# Fitting a nanobody to an acyl carrier protein

A valine on the last helix of an acyl carrier protein from Sphingomonadales offers a small hydrophobic foothold among polar and charged neighbours. This protein is our target, and the binder is a nanobody. All structures here are predictions, and each mutation's effect is inferred from the modelled interface, not measured.

Target: MQPEAAKALIADHLAVGLDAVRDDACFASDLGADSLDMIELAMRFEEELDIAIDDNETEACETVRDALDLLTSKIVERKAA

Starting nanobody: QVQLVESGGGLVQAGGTLKLSCAASGSLEDMDILAWYRQAPGKQRELVASIFRSGRTRYADSVKGRFTISKDNAENTLYLRMNSLKPEDTAVYYCKASRVVGYDADNYWGQGTQVTVSS

A model of the two together, with the target as the first chain:
């Protein structure tokens, strides 16, 4: 998944402008995400990318960059098997 | 096609240091993730360390504080500096480069270099 597509999904889910979804933006303080939003985002990415994201990985994502790096790792690890 | 060649392995006593190198024929700067994996006899291959295009690094818990992954784009080389080596670190170490393409990834693997840590 390209970073732009991931940012578009985040912006859509959180009802924010795409320009607010900067790499250094914090989900809670900058984008207004609560814990339910983060769980729902993880489920959307799991479905879209056919990956598994557990709760501790979701909790570790404070910024958009954290999420993008996690998604990249999941895609790469899926193919390494 | 990217070819990866590891070097710098060898026999070292516990507590010692080694620096592994992974030379690439294609641009490492263009990769999304560069990583070191290792495989001990009778075990599954495991991630040791990775470095993202962003520069962020991740380490397996078993090597945190002892190993450092880095890259040199000018030399087109990935490194793994291993300090405070333990017998448990004995394995074949593999370099891996990955580029995400759509919903998939292109993965390139080296042939591996042996690291043996004696007590």
């Amino acid at each position: 998944m390209q970073p732009e597509a991931a940012k578009a999904l985040i912006a859509d889910h959180l009802a924010v402008g795409l320009d607010a979804v900067r790499d250094d933006a914090c989900f809670a303080s900058d984008l207004g995400a609560d814990s339910l939003d983060m769980i729902e985002l993880a489920m959307r990415f799991e479905e879209e990318l056919d990956i598994a994201i557990d709760d501790n990985e979701t909790e570790a994502c404070e910024t958009v960059r954290d999420a993008l790096d996690l998604l990249t790792s999941k895609i790469v690890e899926r193919k390494a098997a | 096609q990217v070819q990866l060649v590891e070097s710098g392995g060898g026999l070292v006593q516990a507590g010692g240091t080694l620096k592994l190198s992974c030379a690439a024929s294609g641009s490492l700067e263009d990769m999304d993730i560069l990583a070191w994996y290792r495989q001990a006899p009778g075990k599954q291959r495991e991630l040791v360390a990775s470095i993202f295009r962003s520069g962020r690094t991740r380490y397996a818990d078993s090597v945190k504080g002892r190993f450092t992954i880095s890259k040199d784009n000018a030399e087109n080389t990935l490194y793994l500096r291993m300090n405070s080596l333990k017998p448990e670190d004995t394995a074949v170490y593999y370099c891996k480069a990955s580029r995400v393409v759509g919903y998939d990834a292109d993965n390139y693997w080296g042939q591996g270099t042996q690291v043996t840590v004696s007590s």

Numbering runs sequentially along each chain, not by an antibody scheme. The valine is target Val76, initially contacted by nanobody Ile33 in CDR1 and Ser98 and Ala105 in CDR3. CDR2 lies toward target Arg65 and Asp69. Each round mutates the current lead, beginning with the starting nanobody.

## Round 1

Glycine goes in place of Ser54, which rests against target Arg65, and valine in place of Gly102, which hydrogen-bonds backbone to backbone with target Met1. Predicted affinity is lower, and no reliable pose emerges. Lost serine packing or a branched residue straining CDR3 could be responsible.

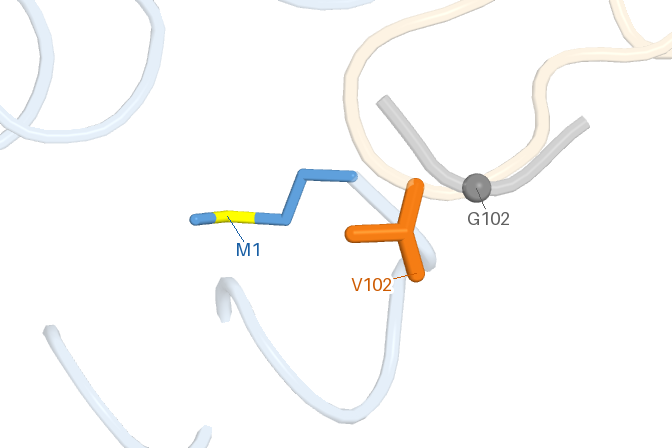
Valine in place of Gly102 near target Met1, with old side chains gray, new ones orange and target residues blue. Each close-up shows one of several predicted models, with close polar atoms joined by dashes; the text goes by what most predictions agree on, which may be fewer bonds.

## Round 2

Next comes phenylalanine in place of Ser98, which packs against target Val76, with tyrosine in place of Asn107, which grazes target Val76 and Ala80. The modelled interaction gets weaker and the placement becomes uncertain. Either ring may crowd the helix.

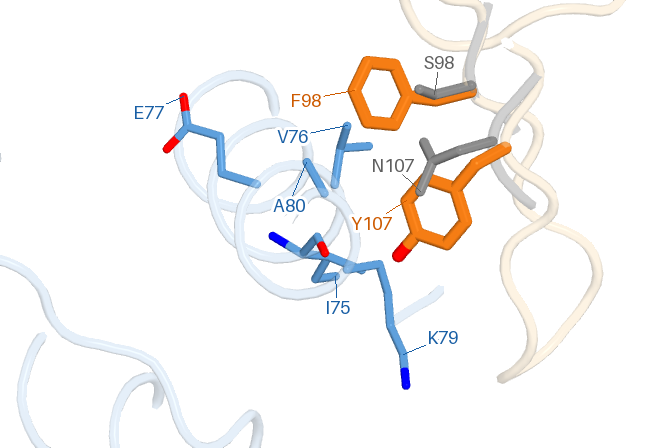
Phe98 and Tyr107, overlaid on the earlier pose, near target Val76 and Ala80.

## Round 3

Aspartate goes in place of Arg58, a CDR2 residue without steady contacts, and isoleucine in place of Tyr103. The tyrosine touches target Met1 and Leu49 and hydrogen-bonds to Glu48, while its backbone bonds to Arg78. Computed binding goes up, and both mutations enter the current lead.

Ile103 keeps the Leu49 packing and the backbone bond, giving up the rest. A compact aliphatic group may suit that leucine, but Asp58, though still without steady contacts, could also contribute.

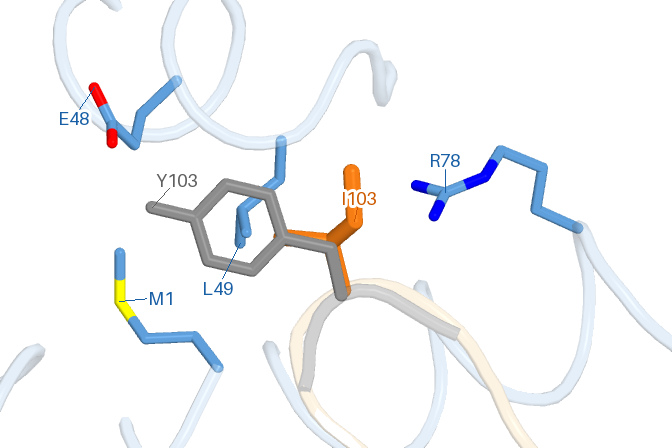
Isoleucine in place of Tyr103 beside target Met1, Glu48, Leu49 and Arg78.

## Round 4

We try aspartate in place of Ser54, now also hydrogen-bonded to target Asp69, and proline in place of Ala105, which contacts target Val76 and Lys79. The pair is predicted to be deleterious, with no dependable pose. Aspartate could repel Asp69, and proline could distort CDR3.

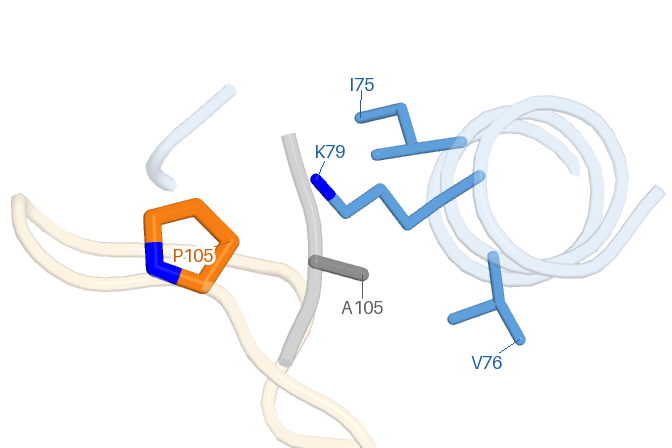
Pro105, overlaid on the earlier pose, near target Val76 and Lys79.

## Round 5

Tyrosine goes in place of Ser54, by target Arg65 and Asp69, and leucine in place of Ser98, against target Val76. Predicted affinity is much lower, and the docking is unresolved. Leucine ought to suit a valine chemically, so space may be limiting at either position.

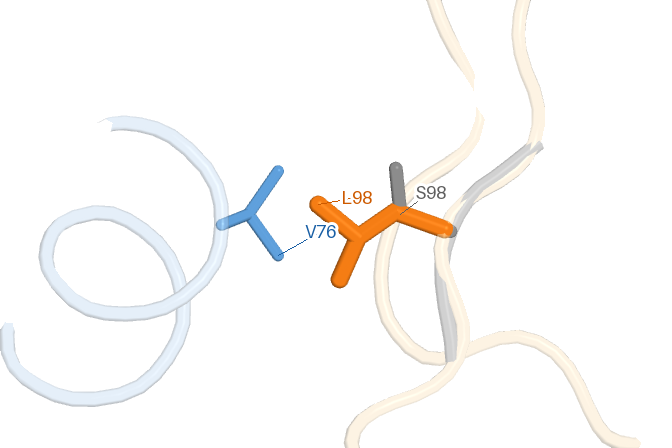
Leu98, overlaid on the earlier pose, beside target Val76.

## Round 6

This variant has asparagine in place of Phe52, which lies on target Asp69 and Ser73, and glutamine in place of Arg56, which now only brushes Asp69. Computed binding goes down, leaving no convincing pose. Plausibly the ring's broad surface is missed, or the positive charge near an acidic patch.

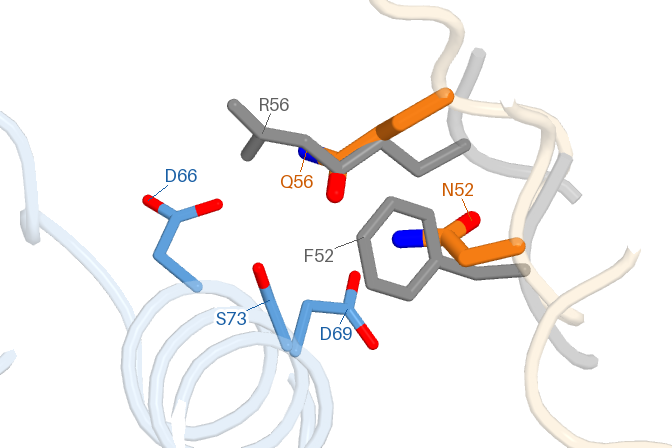
Asn52 and Gln56 with target Asp66, Asp69 and Ser73.

## Round 7

Proline goes in place of Ser54, the partner of target Arg65 and Asp69, and serine in place of Ala105, next to target Val76 and Lys79. This is predicted to weaken binding greatly, and no pose is trustworthy. Proline removes a hydrogen-bonding hydroxyl, while serine brings one to a nonpolar contact; either could hurt.

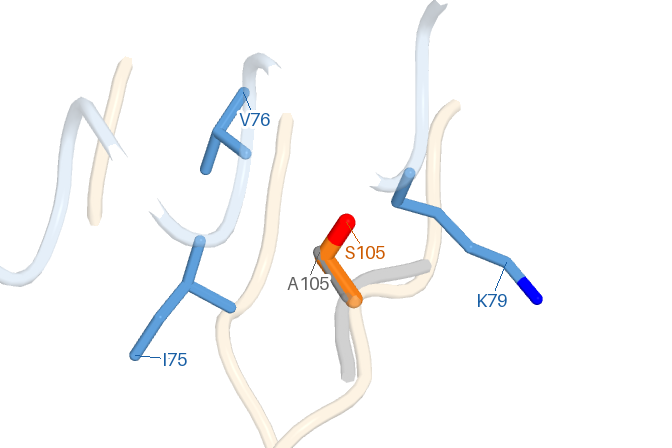
Ser105, overlaid on the earlier pose, near target Val76 and Lys79.

## Round 8

Here we have leucine in place of Phe52, over target Asp69 and Ser73, and aspartate in place of Ser98, on target Val76. The modelled interaction gets far weaker, without a settled orientation. Burying a carboxylate against valine is probably costly, and leucine may cover less helix than the ring.

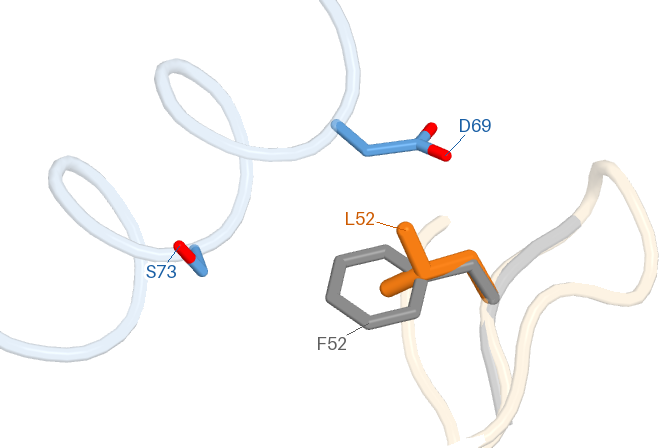
Leu52, overlaid on the earlier pose, near target Asp69 and Ser73.

## Round 9

The only mutation is proline in place of Ile103, which packs on target Leu49 and bonds through its backbone to target Arg78. Computed binding drops sharply, and the model cannot place the nanobody reliably. Proline's ring restricts the backbone, perhaps preventing the shape that bond needs.

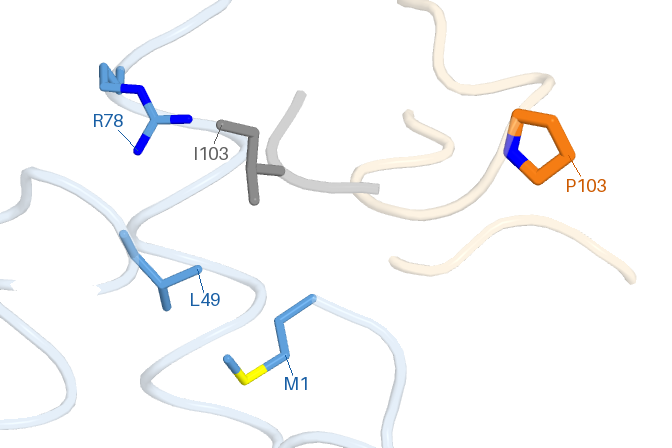
Pro103, overlaid on the earlier pose, near target Met1, Leu49 and Arg78.

## Round 10

Isoleucine goes in place of Leu28, a CDR1 residue without steady contacts, and leucine in place of Asn107, which skims target Val76, Lys79 and Ala80. Predicted affinity is higher, and this becomes the current lead.

Leu107 packs against Lys79 and Ala80, whose methylene and methyl groups suit a hydrophobic partner. Nanobody Asp104 switches its salt bridge from target Arg78 to Lys79, and nanobody Asp32 gains contact with target Thr72. Ile28 makes no steady contact, so leucine is the likelier cause, though it is not tested alone.

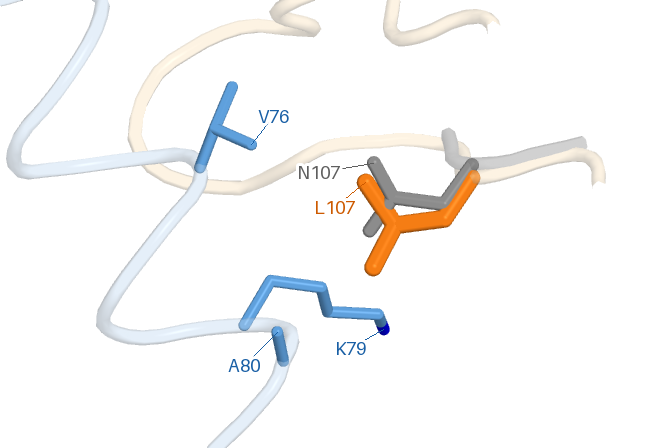
Leucine in place of Asn107 beside target Val76, Lys79 and Ala80.

## Round 11

Phenylalanine in place of Ser98 is now paired with serine in place of Ala105; both original residues touch target Val76, and the alanine also meets Lys79. The combination is predicted to be strongly deleterious and yields no clear pose. Added bulk or polarity around the valine may be responsible.

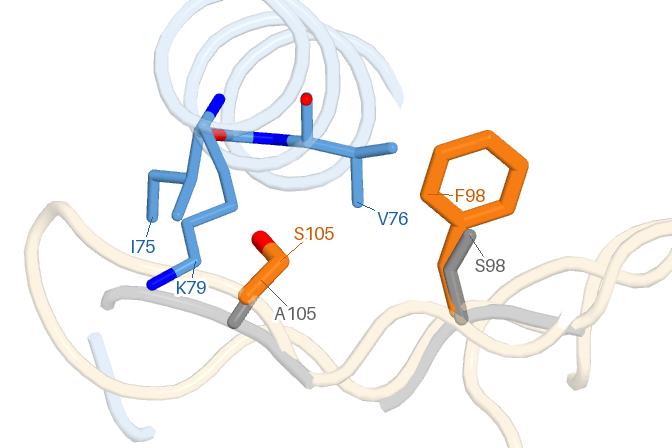
Phe98 and Ser105, overlaid on the earlier pose, near target Val76 and Lys79.

## Round 12

We put tryptophan in place of Ala105, whose methyl group sits against target Val76 and Lys79. Predicted affinity is far lower, with no credible docking. This single change suggests that an indole cannot fit where the alanine does.

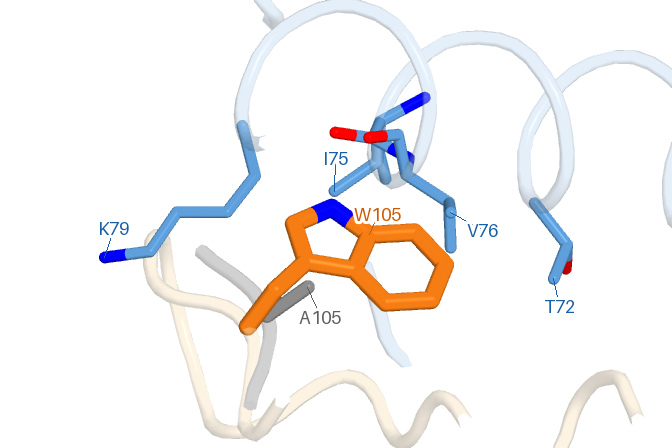
Trp105, overlaid on the earlier pose, among target Thr72, Ile75, Val76 and Lys79.

## Round 13

Serine goes in place of Arg53, a CDR2 residue with no lasting target contact. The change is predicted to be neutral and is not kept. Serine finds no partner either, so this side chain seems to matter little.

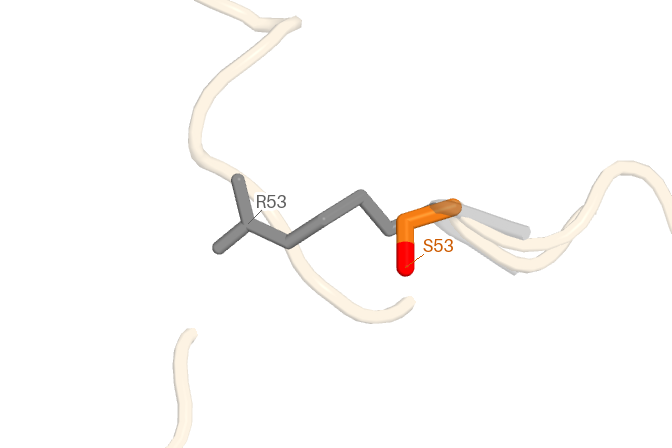
Serine in place of Arg53, with no target residue close enough to draw.

## Round 14

Now comes arginine in place of Phe52, the ring on target Asp69 and Ser73. The modelled interaction gets weaker.

Arg52 packs on Asp69 and hydrogen-bonds to its backbone and to Ser73, while nanobody Arg56 gains salt bridges to target Asp66 and Asp69. However, nanobody Ile33 loses target Val76, and nanobody Ser54 loses target Arg65 and Asp69. The new polar bonds apparently do not repay the disturbed fit.

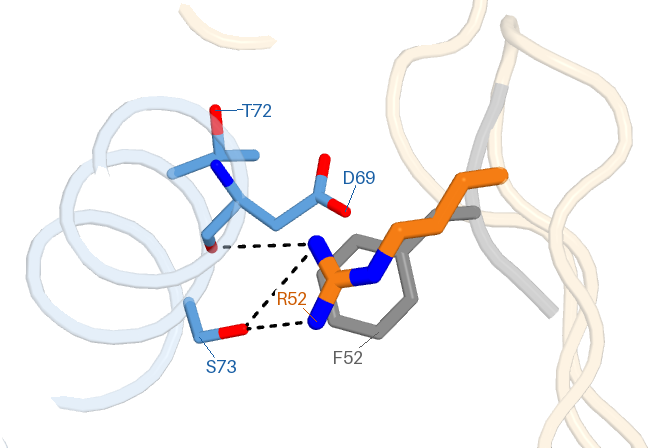
Arginine in place of Phe52 beside target Asp69, Thr72 and Ser73.

## Round 15

Serine goes in place of Asp104, salt-bridged to target Lys79, and tryptophan in place of Leu107, packed on target Lys79 and Ala80. Computed binding falls steeply, and the pose is undetermined. Losing the charge pair or crowding the helix end could each explain it.

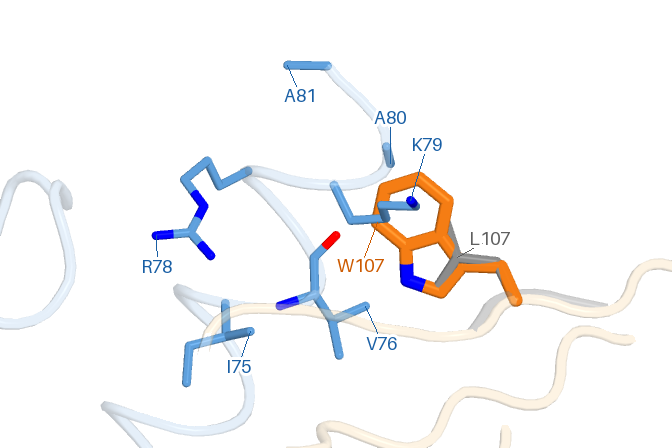
Trp107, overlaid on the earlier pose, near target Val76, Lys79 and Ala80.

## Round 16

We test isoleucine in place of Thr57, which sits in CDR2 without a steady target contact. This is predicted to be beneficial and joins the current lead. Ile57 has no steady partner either, so the contacts do not explain the gain.

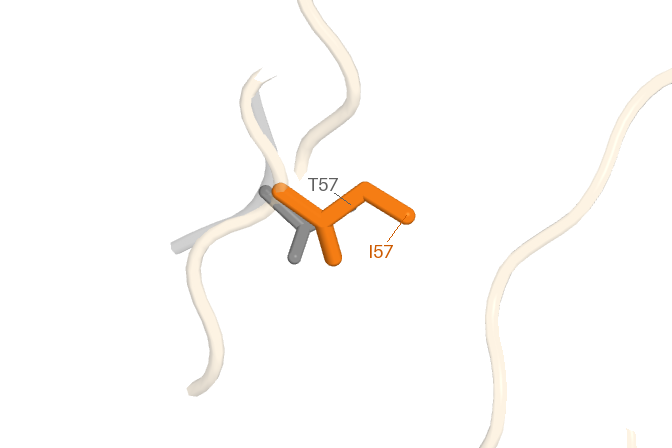
Isoleucine in place of Thr57, with no target residue close enough to draw.

## Round 17

Aspartate goes in place of Gly102, backbone-bonded to target Met1, and serine in place of Ile103, which contacts target Leu49 and Arg78. Predicted affinity is essentially unchanged, and neither mutation is retained.

The backbone bonds to Met1 and Arg78 both survive. Ser103 loses the Leu49 packing but hydrogen-bonds to the Met1 backbone, perhaps in compensation. Glycine is evidently not essential at 102.

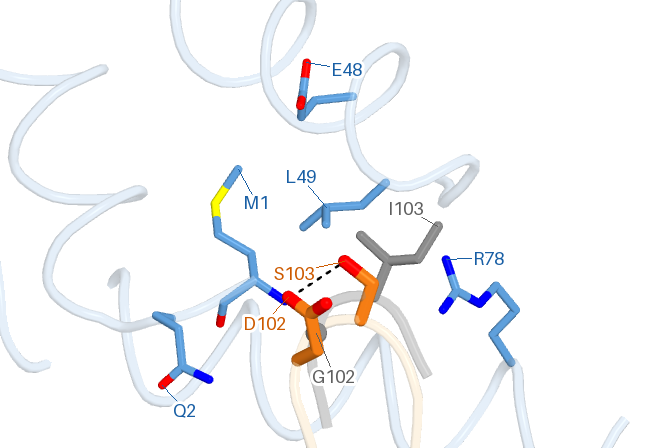
Asp102 and Ser103 near target Met1, Leu49 and Arg78.

## Round 18

Tryptophan goes in place of Asp104, which packs against target Lys79 and pairs with its charge. The mutation is predicted to weaken binding markedly, and no firm pose remains. The lost salt bridge is a likely reason, although bulk may contribute.

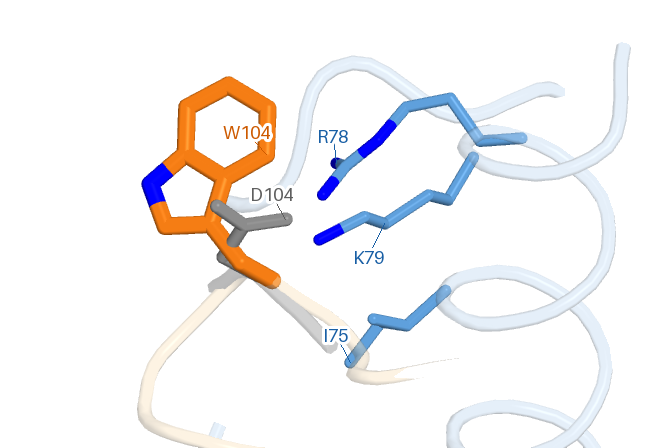
Tryptophan in place of Asp104 near target Ile75, Arg78 and Lys79.

## Round 19

We combine tryptophan in place of Phe52, on target Asp69 and Ser73, with isoleucine in place of Gly102, backbone-bonded to target Met1. The modelled interaction gets much weaker, with no assured placement. The indole may be too large, or isoleucine, branched next to the backbone like valine, may strain a loop that accepts aspartate.

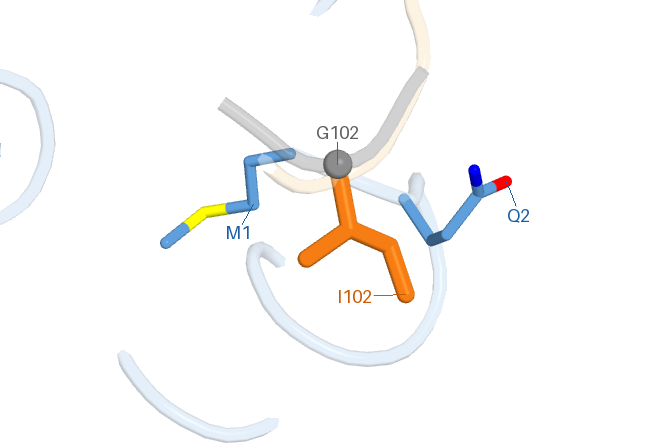
Ile102, overlaid on the earlier pose, near target Met1 and Gln2.

## What this target wants

The best design is the lead from round 16, carrying Ile28, Ile57, Asp58, Ile103 and Leu107. Its predicted affinity is far higher than the starting nanobody's, though confidence in the modelled interface is only moderate.

Final nanobody: QVQLVESGGGLVQAGGTLKLSCAASGSIEDMDILAWYRQAPGKQRELVASIFRSGRIDYADSVKGRFTISKDNAENTLYLRMNSLKPEDTAVYYCKASRVVGIDADLYWGQGTQVTVSS

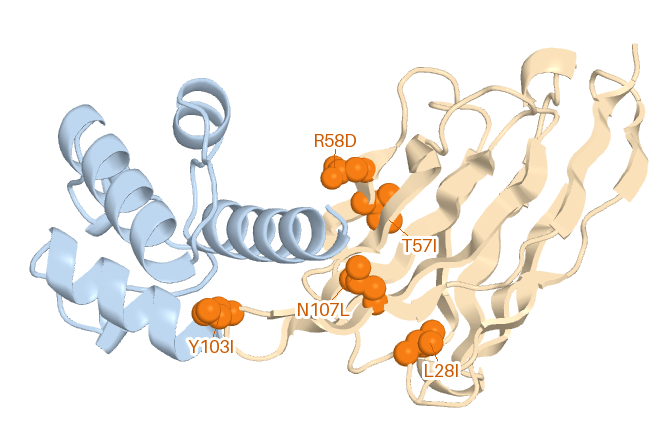
The final complex, with the target pale blue, the nanobody pale orange and side chains differing from the start as orange spheres.

The predictions favor a close fit along the target's last helix. Nanobody Ile33 and Val100, never mutated, supply aliphatic packing between target Thr72 and Val76. Small Ser98 and Ala105 flank the valine, while Asp104 offers target Lys79 a negative charge and Leu107 covers Lys79 and Ala80. In CDR2, the models prefer Phe52's ring over target Asp69 and Ser73, and Ser54's small polar side chain beside Asp69. Nanobody positions 102 and 103 should preserve their backbone bonds to target Met1 and Arg78, with more latitude in side chains.

The predictions argue against proline at 103, tryptophan at 104 or 105, and arginine at 52. Replacing Ser54 or Ser98, putting valine or isoleucine at 102, or placing an aromatic at 107 also looks unfavorable, though that evidence comes only from paired mutations.